Designing a minibinder for orotate phosphoribosyltransferase

The starting design is a helical minibinder of 76 residues that sits mostly against loops of orotate phosphoribosyltransferase from an Ignavibacteriota bacterium. All structures and binding effects described here are predicted, not measured.

Target sequence: MTREQLAAEIYKASYIKGEFLLRSGKISNEYFDKYQFESNPVLLDAISDFMIDLLPNDFDMFGALEMGGIPLATLLSVKTGKPVIFTRKKAKEYGTQKFAEGPDYDGKKILIVEDVVTSGGQIILSVKDLRSTGALIQDAVCVIDREASGVEALTENNICLHPLFTMSYIKNAANKAGLI

Starting binder sequence: RKEELQEIMIEMYKNGDPLDEIVAYLEEFLDEYAGDNPKVRVRFLALIEEFEEDYENGLMDDELMEYYGEFFADIL

A model of the two together, with the target as the first chain:
Amino acid sequence: MTREQLAAEIYKASYIKGEFLLRSGKISNEYFDKYQFESNPVLLDAISDFMIDLLPNDFDMFGALEMGGIPLATLLSVKTGKPVIFTRKKAKEYGTQKFAEGPDYDGKKILIVEDVVTSGGQIILSVKDLRSTGALIQDAVCVIDREASGVEALTENNICLHPLFTMSYIKNAANKAGLI
Amino acid sequence: RKEELQEIMIEMYKNGDPLDEIVAYLEEFLDEYAGDNPKVRVRFLALIEEFEEDYENGLMDDELMEYYGEFFADIL
């Protein structure tokens, strides 16, 4: 499967057409469901293979954000032999030690793994907590950058985002494959 | 106008306004200010989707709400 073919297959799996009632009362004809590609074993395996070539050369472990980052980070951990920590979104209730599960990460360089980035807000909050407890974080990888505010917001927080795809690339590949 | 968006949505949140009313304000703002710019519209709607998900999952607090105010303003 080529990189462009994978992008088209992600679109095919994840863009759901129909009538979706929005909170405003308006009807949307399409819905992007990221869990459709994440739950597909063929797509997740192919994504992980392309992501391996995207990984920075120098890091100690993966940091998976719940819930969308966990399947990809787990598969990358198995394929690379690097350990993973699992971060919770609600660390503020219990302090930092209950925020992440897994091996000790104090002084470790952690690569953040996410499935889809829109604003980057959850990455920013998680990274603040991890840094406050000794993690060294410079990079994040994701499957899809939705091209909203995420790259700029992450850069302002000293996080370089490395997307496998942008949403523009996904849509262009799908158009070339006759799906749009 | 960007600062007005941030102030109003944060105030609505702090006043305990229902999520549906906050989202309706955001959608009305988008219709008024995005005009015919499809890139801004697509990006703004993606942010609304993320905002709704975080809110429904119980993740919204004052800090995340301040970030969302900035995210929405930055797209404009």
């Amino acid at each position: 499967m080529t990189r462009e073919q994978l992008a088209a297959e992600i679109y095919k799996a994840s863009y759901i057409k129909g009538e979706f009632l929005l909170r405003s009362g308006k009807i949307s004809n399409e819905y992007f469901d990221k869990y459709q590609f994440e739950s597909n074993p063929v797509l997740l395996d192919a994504i992980s293979d392309f992501m391996i070539d995207l990984l920075p050369n120098d890091f100690d472990m993966f940091g998976a954000l719940e819930m969308g980052g966990i399947p990809l980070a787990t598969l990358l951990s198995v394929k690379t032999g690097k350990p993973v920590i699992f971060t919770r979104k609600k660390a503020k209730e219990y302090g930092t030690q209950k925020f992440a599960e897994g091996p000790d990460y104090d002084g470790k360089k952690i690569l953040i793994v996410e499935d889809v980035v829109t604003s980057g807000g959850q990455i920013i909050l998680s990274v603040k907590d991890l840094r406050s407890t000794g993690a060294l974080i410079q990079d994040a990888v994701c499957v899809i950058d939705r091209e909203a505010s995420g790259v700029e917001a992450l850069t302002e927080n000293n996080i370089c985002l490395h997307p496998l795809f942008t949403m523009s690339y996904i849509k262009n590949a799908a158009n070339k494959a006759g799906l749009i | 106008r960007k600062e007005e968006l941030q102030e109003i949505m944060i105030e609505m949140y702090k006043n305990g306004d229902p999520l549906d009313e906050i989202v309706a304000y955001l959608e009305e703002f988008l219709d008024e200010y995005a005009g015919d710019n499809p890139k801004v519209r697509v990006r703004f709607l993606a942010l609304i989707e993320e905002f709704e998900e975080d809110y429904e999952n119980g993740l919204m607090d004052d800090e995340l709400m301040e970030y969302y105010g900035e995210f929405f303003a930055d797209i404009l």

The binder's third helix lies across target Thr118, Ser119 and the loop beginning at Arg146. Its fourth helix meets target Gly121, Ile124 and Leu125, and the connecting loop touches target Lys89 and Lys90. Binder Asp20, Glu52 and Glu56 form salt bridges with target Arg23. Each mutant is compared with the parent sequence, meaning the best binder design so far.

Is L47V harmful or helpful? Helpful, the prediction suggests. In the binder's third helix, Leu47 rests on target Thr118 and Ser119, while the shorter valine only grazes them and Ala148. Binder Tyr67 trades target Leu125 for Gly121 and Ser119, gaining a hydrogen bond to the Ser119 backbone. The smaller side chain may let its neighbors settle more favorably. L47V is carried forward.

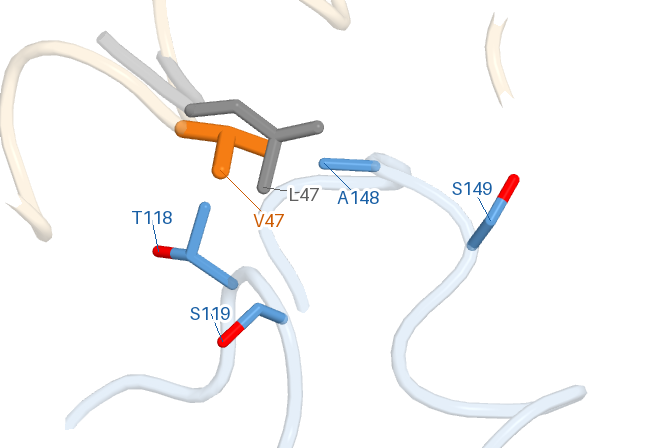
L47V beside target Thr118, Ser119 and Ala148, with the old side chain gray, the new one orange and target residues blue. Only one of the repeated predictions is pictured each time, with dashes for its possible hydrogen bonds; the discussion ignores those that don't recur across predictions.

What's the predicted effect of R43K+L59D on binding? Positive. Lys43, in the binder's third helix, keeps arginine's contact with target Ala148 and adds a hydrogen bond to Ser149. In the binder's loop, Asp59 lies against target Lys89 as leucine does, but its negative charge also supplies a salt bridge. Either gain could matter, and both substitutions are kept.

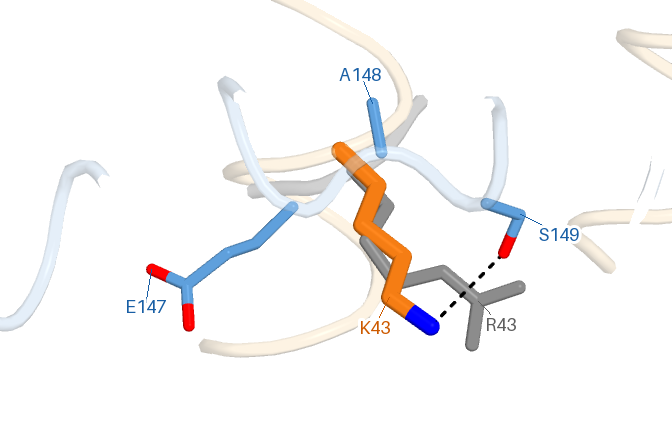
R43K beside target Glu147, Ala148 and Ser149.

Would you call G69A+F71H a stronger or weaker binder? Stronger, as modelled. Both sites are in the binder's fourth helix, where position 69 has no lasting target contact before or after. His71 preserves phenylalanine's packing against target Ser119 and Ser149, and its polar ring adds a hydrogen bond to the Ala148 backbone. That may outweigh the loss of binder Lys43's bond to target Ser149, though alanine could also help by steadying the helix. Both join the parent sequence.

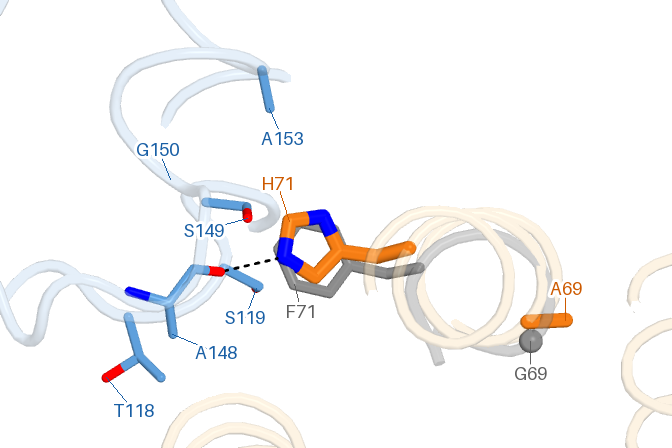
G69A+F71H with target Ser119, Ala148 and Ser149.

Might Q6K+D61N be expected to bind the target more poorly? No; predicted binding is similar. Position 6, in the binder's first helix, does not engage the target with either residue. In the loop, replacing Asp61 with neutral asparagine removes a salt bridge to target Lys92, which therefore seems dispensable. The parent sequence stays.

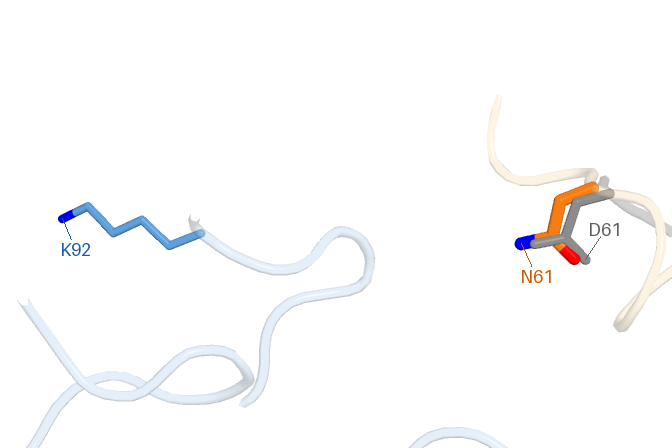
D61N beside target Lys92.

Is E49H+D54N harmful or helpful? Very harmful, by prediction. In the binder's third helix, position 49 exchanges a salt bridge with target Arg146 for packing and a hydrogen bond with Tyr31. Asn54 lacks aspartate's hydrogen bond to target Gln122, and binder Val47 slips off target Ser119. Removing two negative charges near basic target residues plausibly costs more than the new contact returns. Neither substitution is kept.

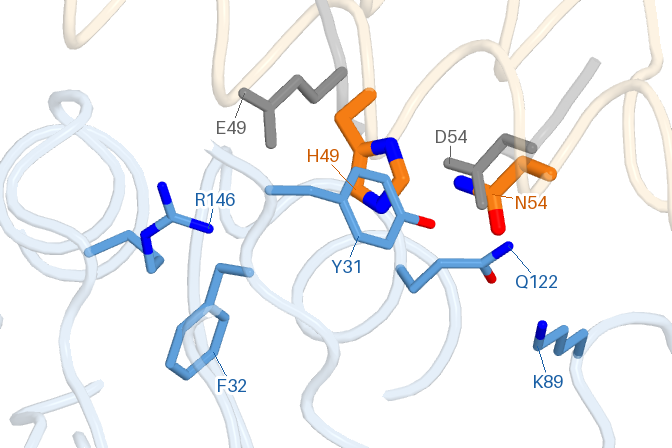
E49H+D54N with target Tyr31, Gln122 and Arg146.

What's the computed effect of D54N+Y55W on binding? Neutral. Here binder Asn54 retains the hydrogen bond to target Gln122, while neither aromatic residue at position 55 holds a target contact. At target Lys90, a salt bridge from binder Asp61 replaces a backbone hydrogen bond from binder Gly58. Since D54N is tolerated here, E49H looks the likelier cause of the previous mutant's decline. The parent sequence is unchanged.

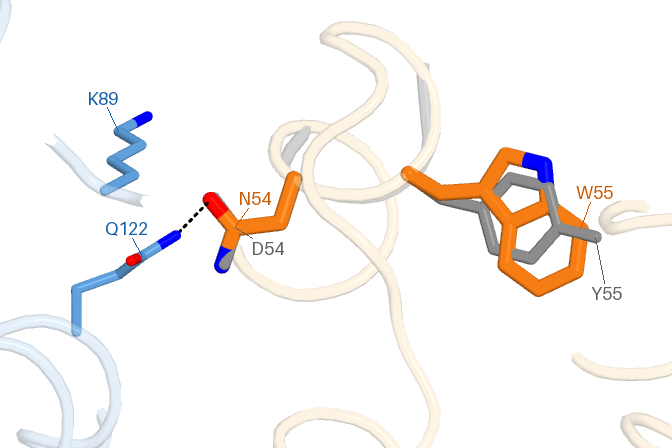
D54N+Y55W with target Lys89 and Gln122.

Would D20T+L64M+Y67T make a stronger or weaker binder? Far weaker, the model suggests. In the parent sequence, Asp20 pairs with target Arg23, Leu64 touches target Leu125, and Tyr67 covers target Ser119 through Gly121 and Ile124. The mutant cannot be placed reliably, so its contacts are unknown. Threonine offers neither aspartate's charge nor tyrosine's broad surface, and either loss could contribute. The mutant is dropped.

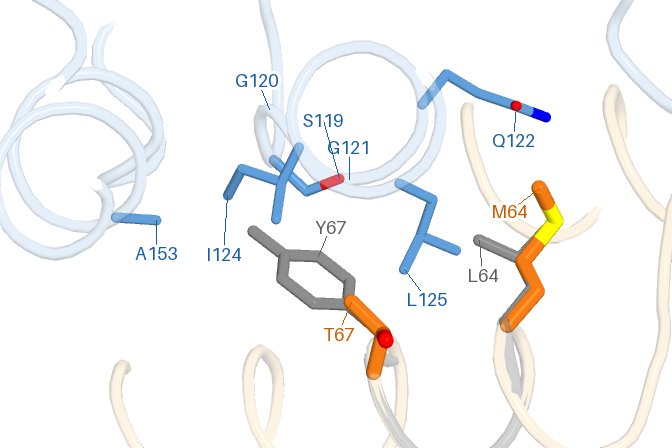
L64M+Y67T, overlaid on the parent sequence's pose, with target Ser119, Ile124 and Leu125.

Might D59P+E63N+Y67A be expected to bind any differently? Yes, much poorer binding is expected. No dependable bound arrangement emerges. The substitutions remove the charges that pair binder Asp59 with target Lys89 and binder Glu63 with target Lys92 and Lys128. Binder position 67 also shrinks again, suggesting that it needs some bulk, although neither mutant isolates that change. None is retained.

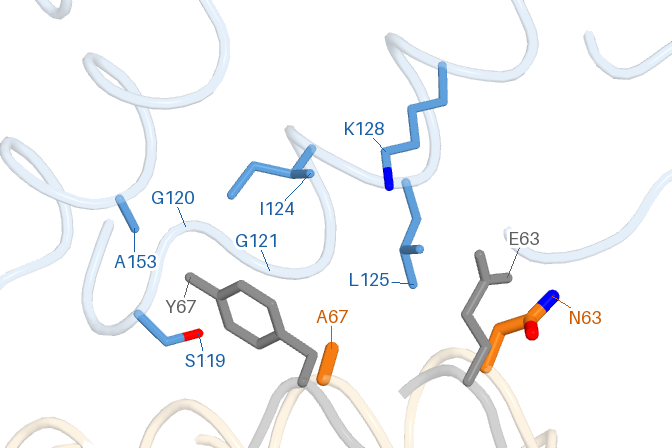
E63N+Y67A with target Ile124, Leu125 and Lys128.

Is D31E+A46E harmful or helpful? Harmful, according to the model. Binder Ala46 only brushes target Thr118, Arg146 and Ala148, whereas glutamate forms a salt bridge with Arg146. In the binder's second helix, however, lengthening Asp31 loses a salt bridge to target Lys26, and binder Glu27 loses its hydrogen bond to target Ser24. A new charge pair apparently need not improve the whole interface. Both substitutions are discarded.

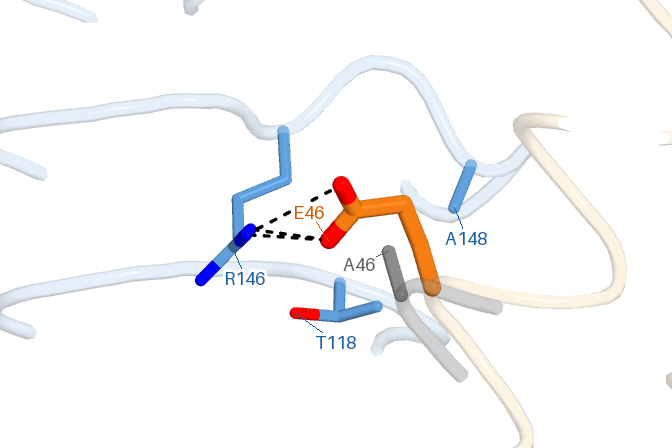
A46E beside target Thr118, Arg146 and Ala148.

What's the predicted effect of A46L+N57E+Y67L? Positive. In the binder's third helix, Leu46 packs against target Arg146 and Ala148, which alanine scarcely reaches, and Glu57 forms a salt bridge with target Lys89 where asparagine has no steady partner. Binder Leu67 gives up tyrosine's hydrogen bond to target Ser119 and sits against Gly121, Ile124 and Leu125, a nonpolar patch that plausibly suits it. Binder Lys43 also regains its bond to target Ser149. The contributions cannot be separated, and all three substitutions are adopted.

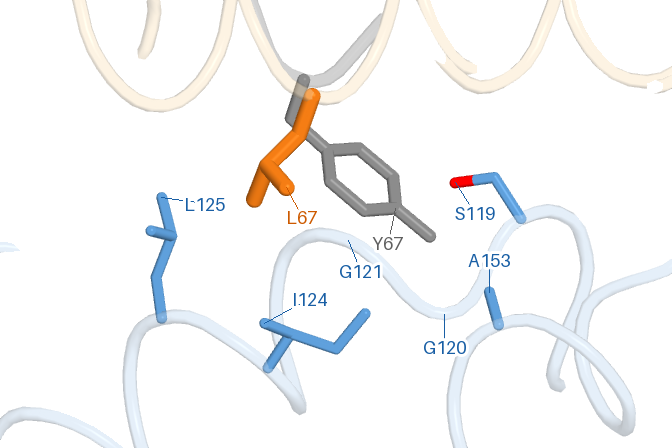
Y67L with target Ser119, Gly121, Ile124 and Leu125.

Would you call E27L+D36G a stronger or weaker binder? Much weaker, as computed. Local contacts do not explain this: binder Glu27 only skims target Ser24, and neither Leu27 nor either residue at loop position 36 holds a target contact. Elsewhere, binder Asp20 and Glu52 lose their salt bridges to target Arg23, so an indirect shift is possible. The parent sequence stands.

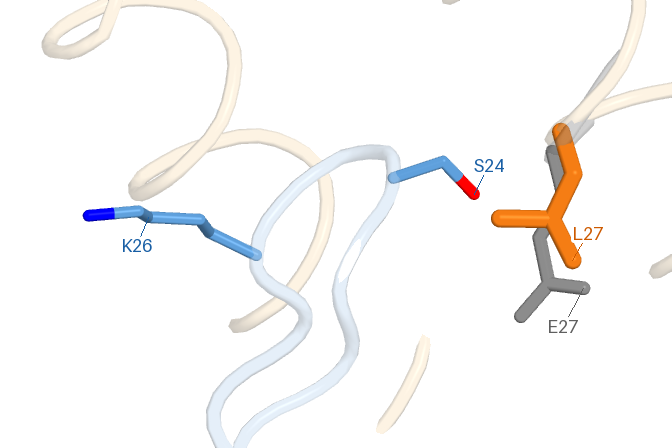
E27L beside target Ser24 and Lys26.

Might L19W+E50T be expected to bind better or more poorly? Far poorer binding is expected. In the parent sequence, Leu19 lightly touches target Arg23, while Glu50 rests on target Thr118 and hydrogen-bonds to both the backbone and side chain of Ser119. The mutant's placement is uncertain. Threonine is probably too short to reproduce those bonds, but bulky tryptophan could also disturb the binder's second helix. Neither is kept.

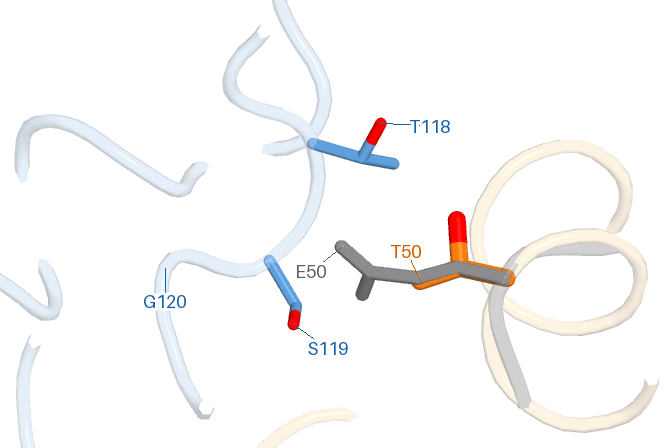
E50T, overlaid on the parent sequence's pose, with target Thr118, Ser119 and Gly120.

Is K43Q+E49A+D59R harmful or helpful? Severely harmful, in the prediction. The model finds no trustworthy way to seat this mutant. The replaced binder residues Lys43, Glu49 and Asp59 bond to target Ser149, Arg146 and Lys89, respectively. Alanine cannot form a salt bridge, and arginine would bring positive charge toward a lysine, so poorer charge matching is a reasonable inference. The mutant is set aside.

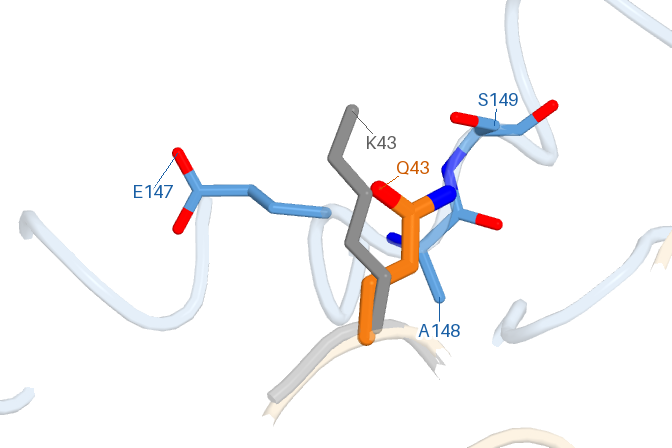
K43Q, overlaid on the parent sequence's pose, with target Glu147, Ala148 and Ser149.

What's the modelled effect of L46A+D59L+H71F on binding? Strongly negative. Each substitution restores a starting residue. Binder Ala46 loses most of leucine's contact with target Arg146 and Ala148, and binder Leu59 touches target Lys89 and Lys90 without a salt bridge. Binder Phe71 lacks histidine's bond to target Ala148 and moves onto target Gly121 and Ile124, which binder Leu67 vacates. The two side chains may compete for that patch. The parent sequence is retained.

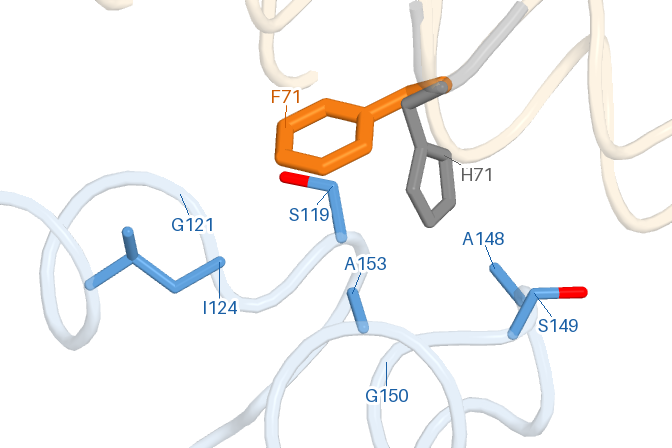
H71F with target Gly121, Ile124, Ala148 and Ser149.

Would L19E+L46Y+E50Y make a stronger or weaker binder? Far weaker, by prediction. With no reliable complex, it is unknown whether binder Glu19 reaches target Arg23, which leucine only grazes. Tyrosine at position 46 may be too large for leucine's place against target Arg146 and Ala148. Binder Glu50 is also replaced again, which points to its bonds with target Ser119 without proving their importance. None of these is adopted.

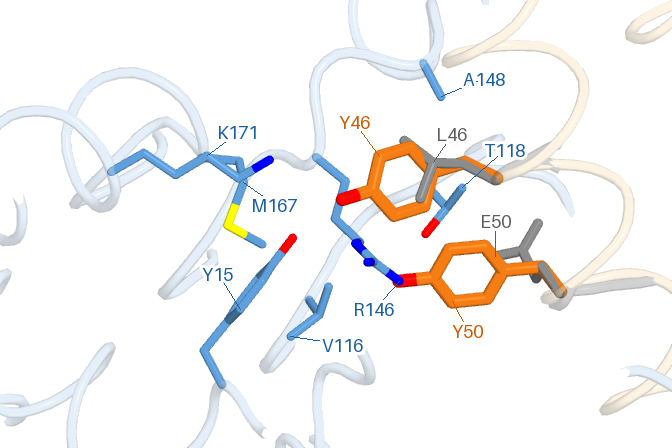
L46Y+E50Y, overlaid on the parent sequence's pose, with target Thr118, Arg146 and Ala148.

Which design is best overall? It carries R43K+A46L+L47V+N57E+L59D+Y67L+G69A+F71H. It is predicted to bind far better than the starting design, and its interface is modelled with confidence.

Final binder sequence: RKEELQEIMIEMYKNGDPLDEIVAYLEEFLDEYAGDNPKVRVKFLLVIEEFEEDYEEGDMDDELMELYAEHFADIL

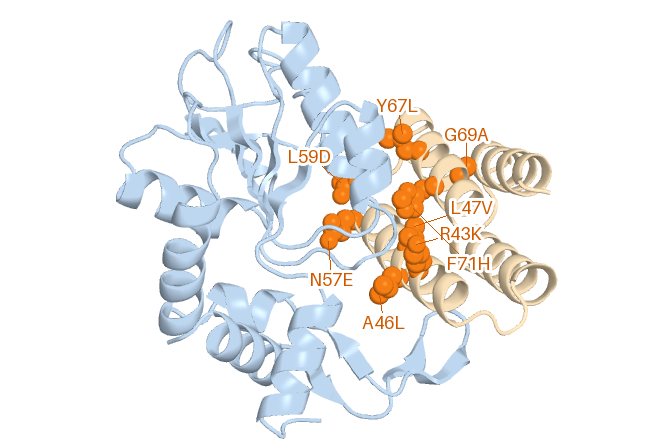
The final complex, with the target pale blue, the binder pale orange and side chains that differ from the start as orange spheres.

What does this target want from a binder? The predictions favor acidic side chains facing its basic ones: binder Asp20, Glu52 and Glu56 at target Arg23, binder Glu49 at target Arg146, binder Glu57 and Asp59 at target Lys89, and binder Glu63 at target Lys128. They also favor hydrogen bonds from binder Glu50, Lys43 and His71 to target Ser119, Ser149 and the Ala148 backbone, respectively. For packing, they prefer moderately sized nonpolar residues: valine at binder position 47 by target Ser119, leucine at 46 by target Arg146 and Ala148, and leucines at 64 and 67 by target Gly121 and Leu125.

The predictions argue against replacing binder Glu50, removing the acids at positions 20, 49, 59 or 63, shrinking position 67 to alanine or threonine, and making peripheral changes that loosen the hold on target Arg23. Apart from L47V, all substitutions are tested in groups, so these preferences are firmer for combinations than for single residues.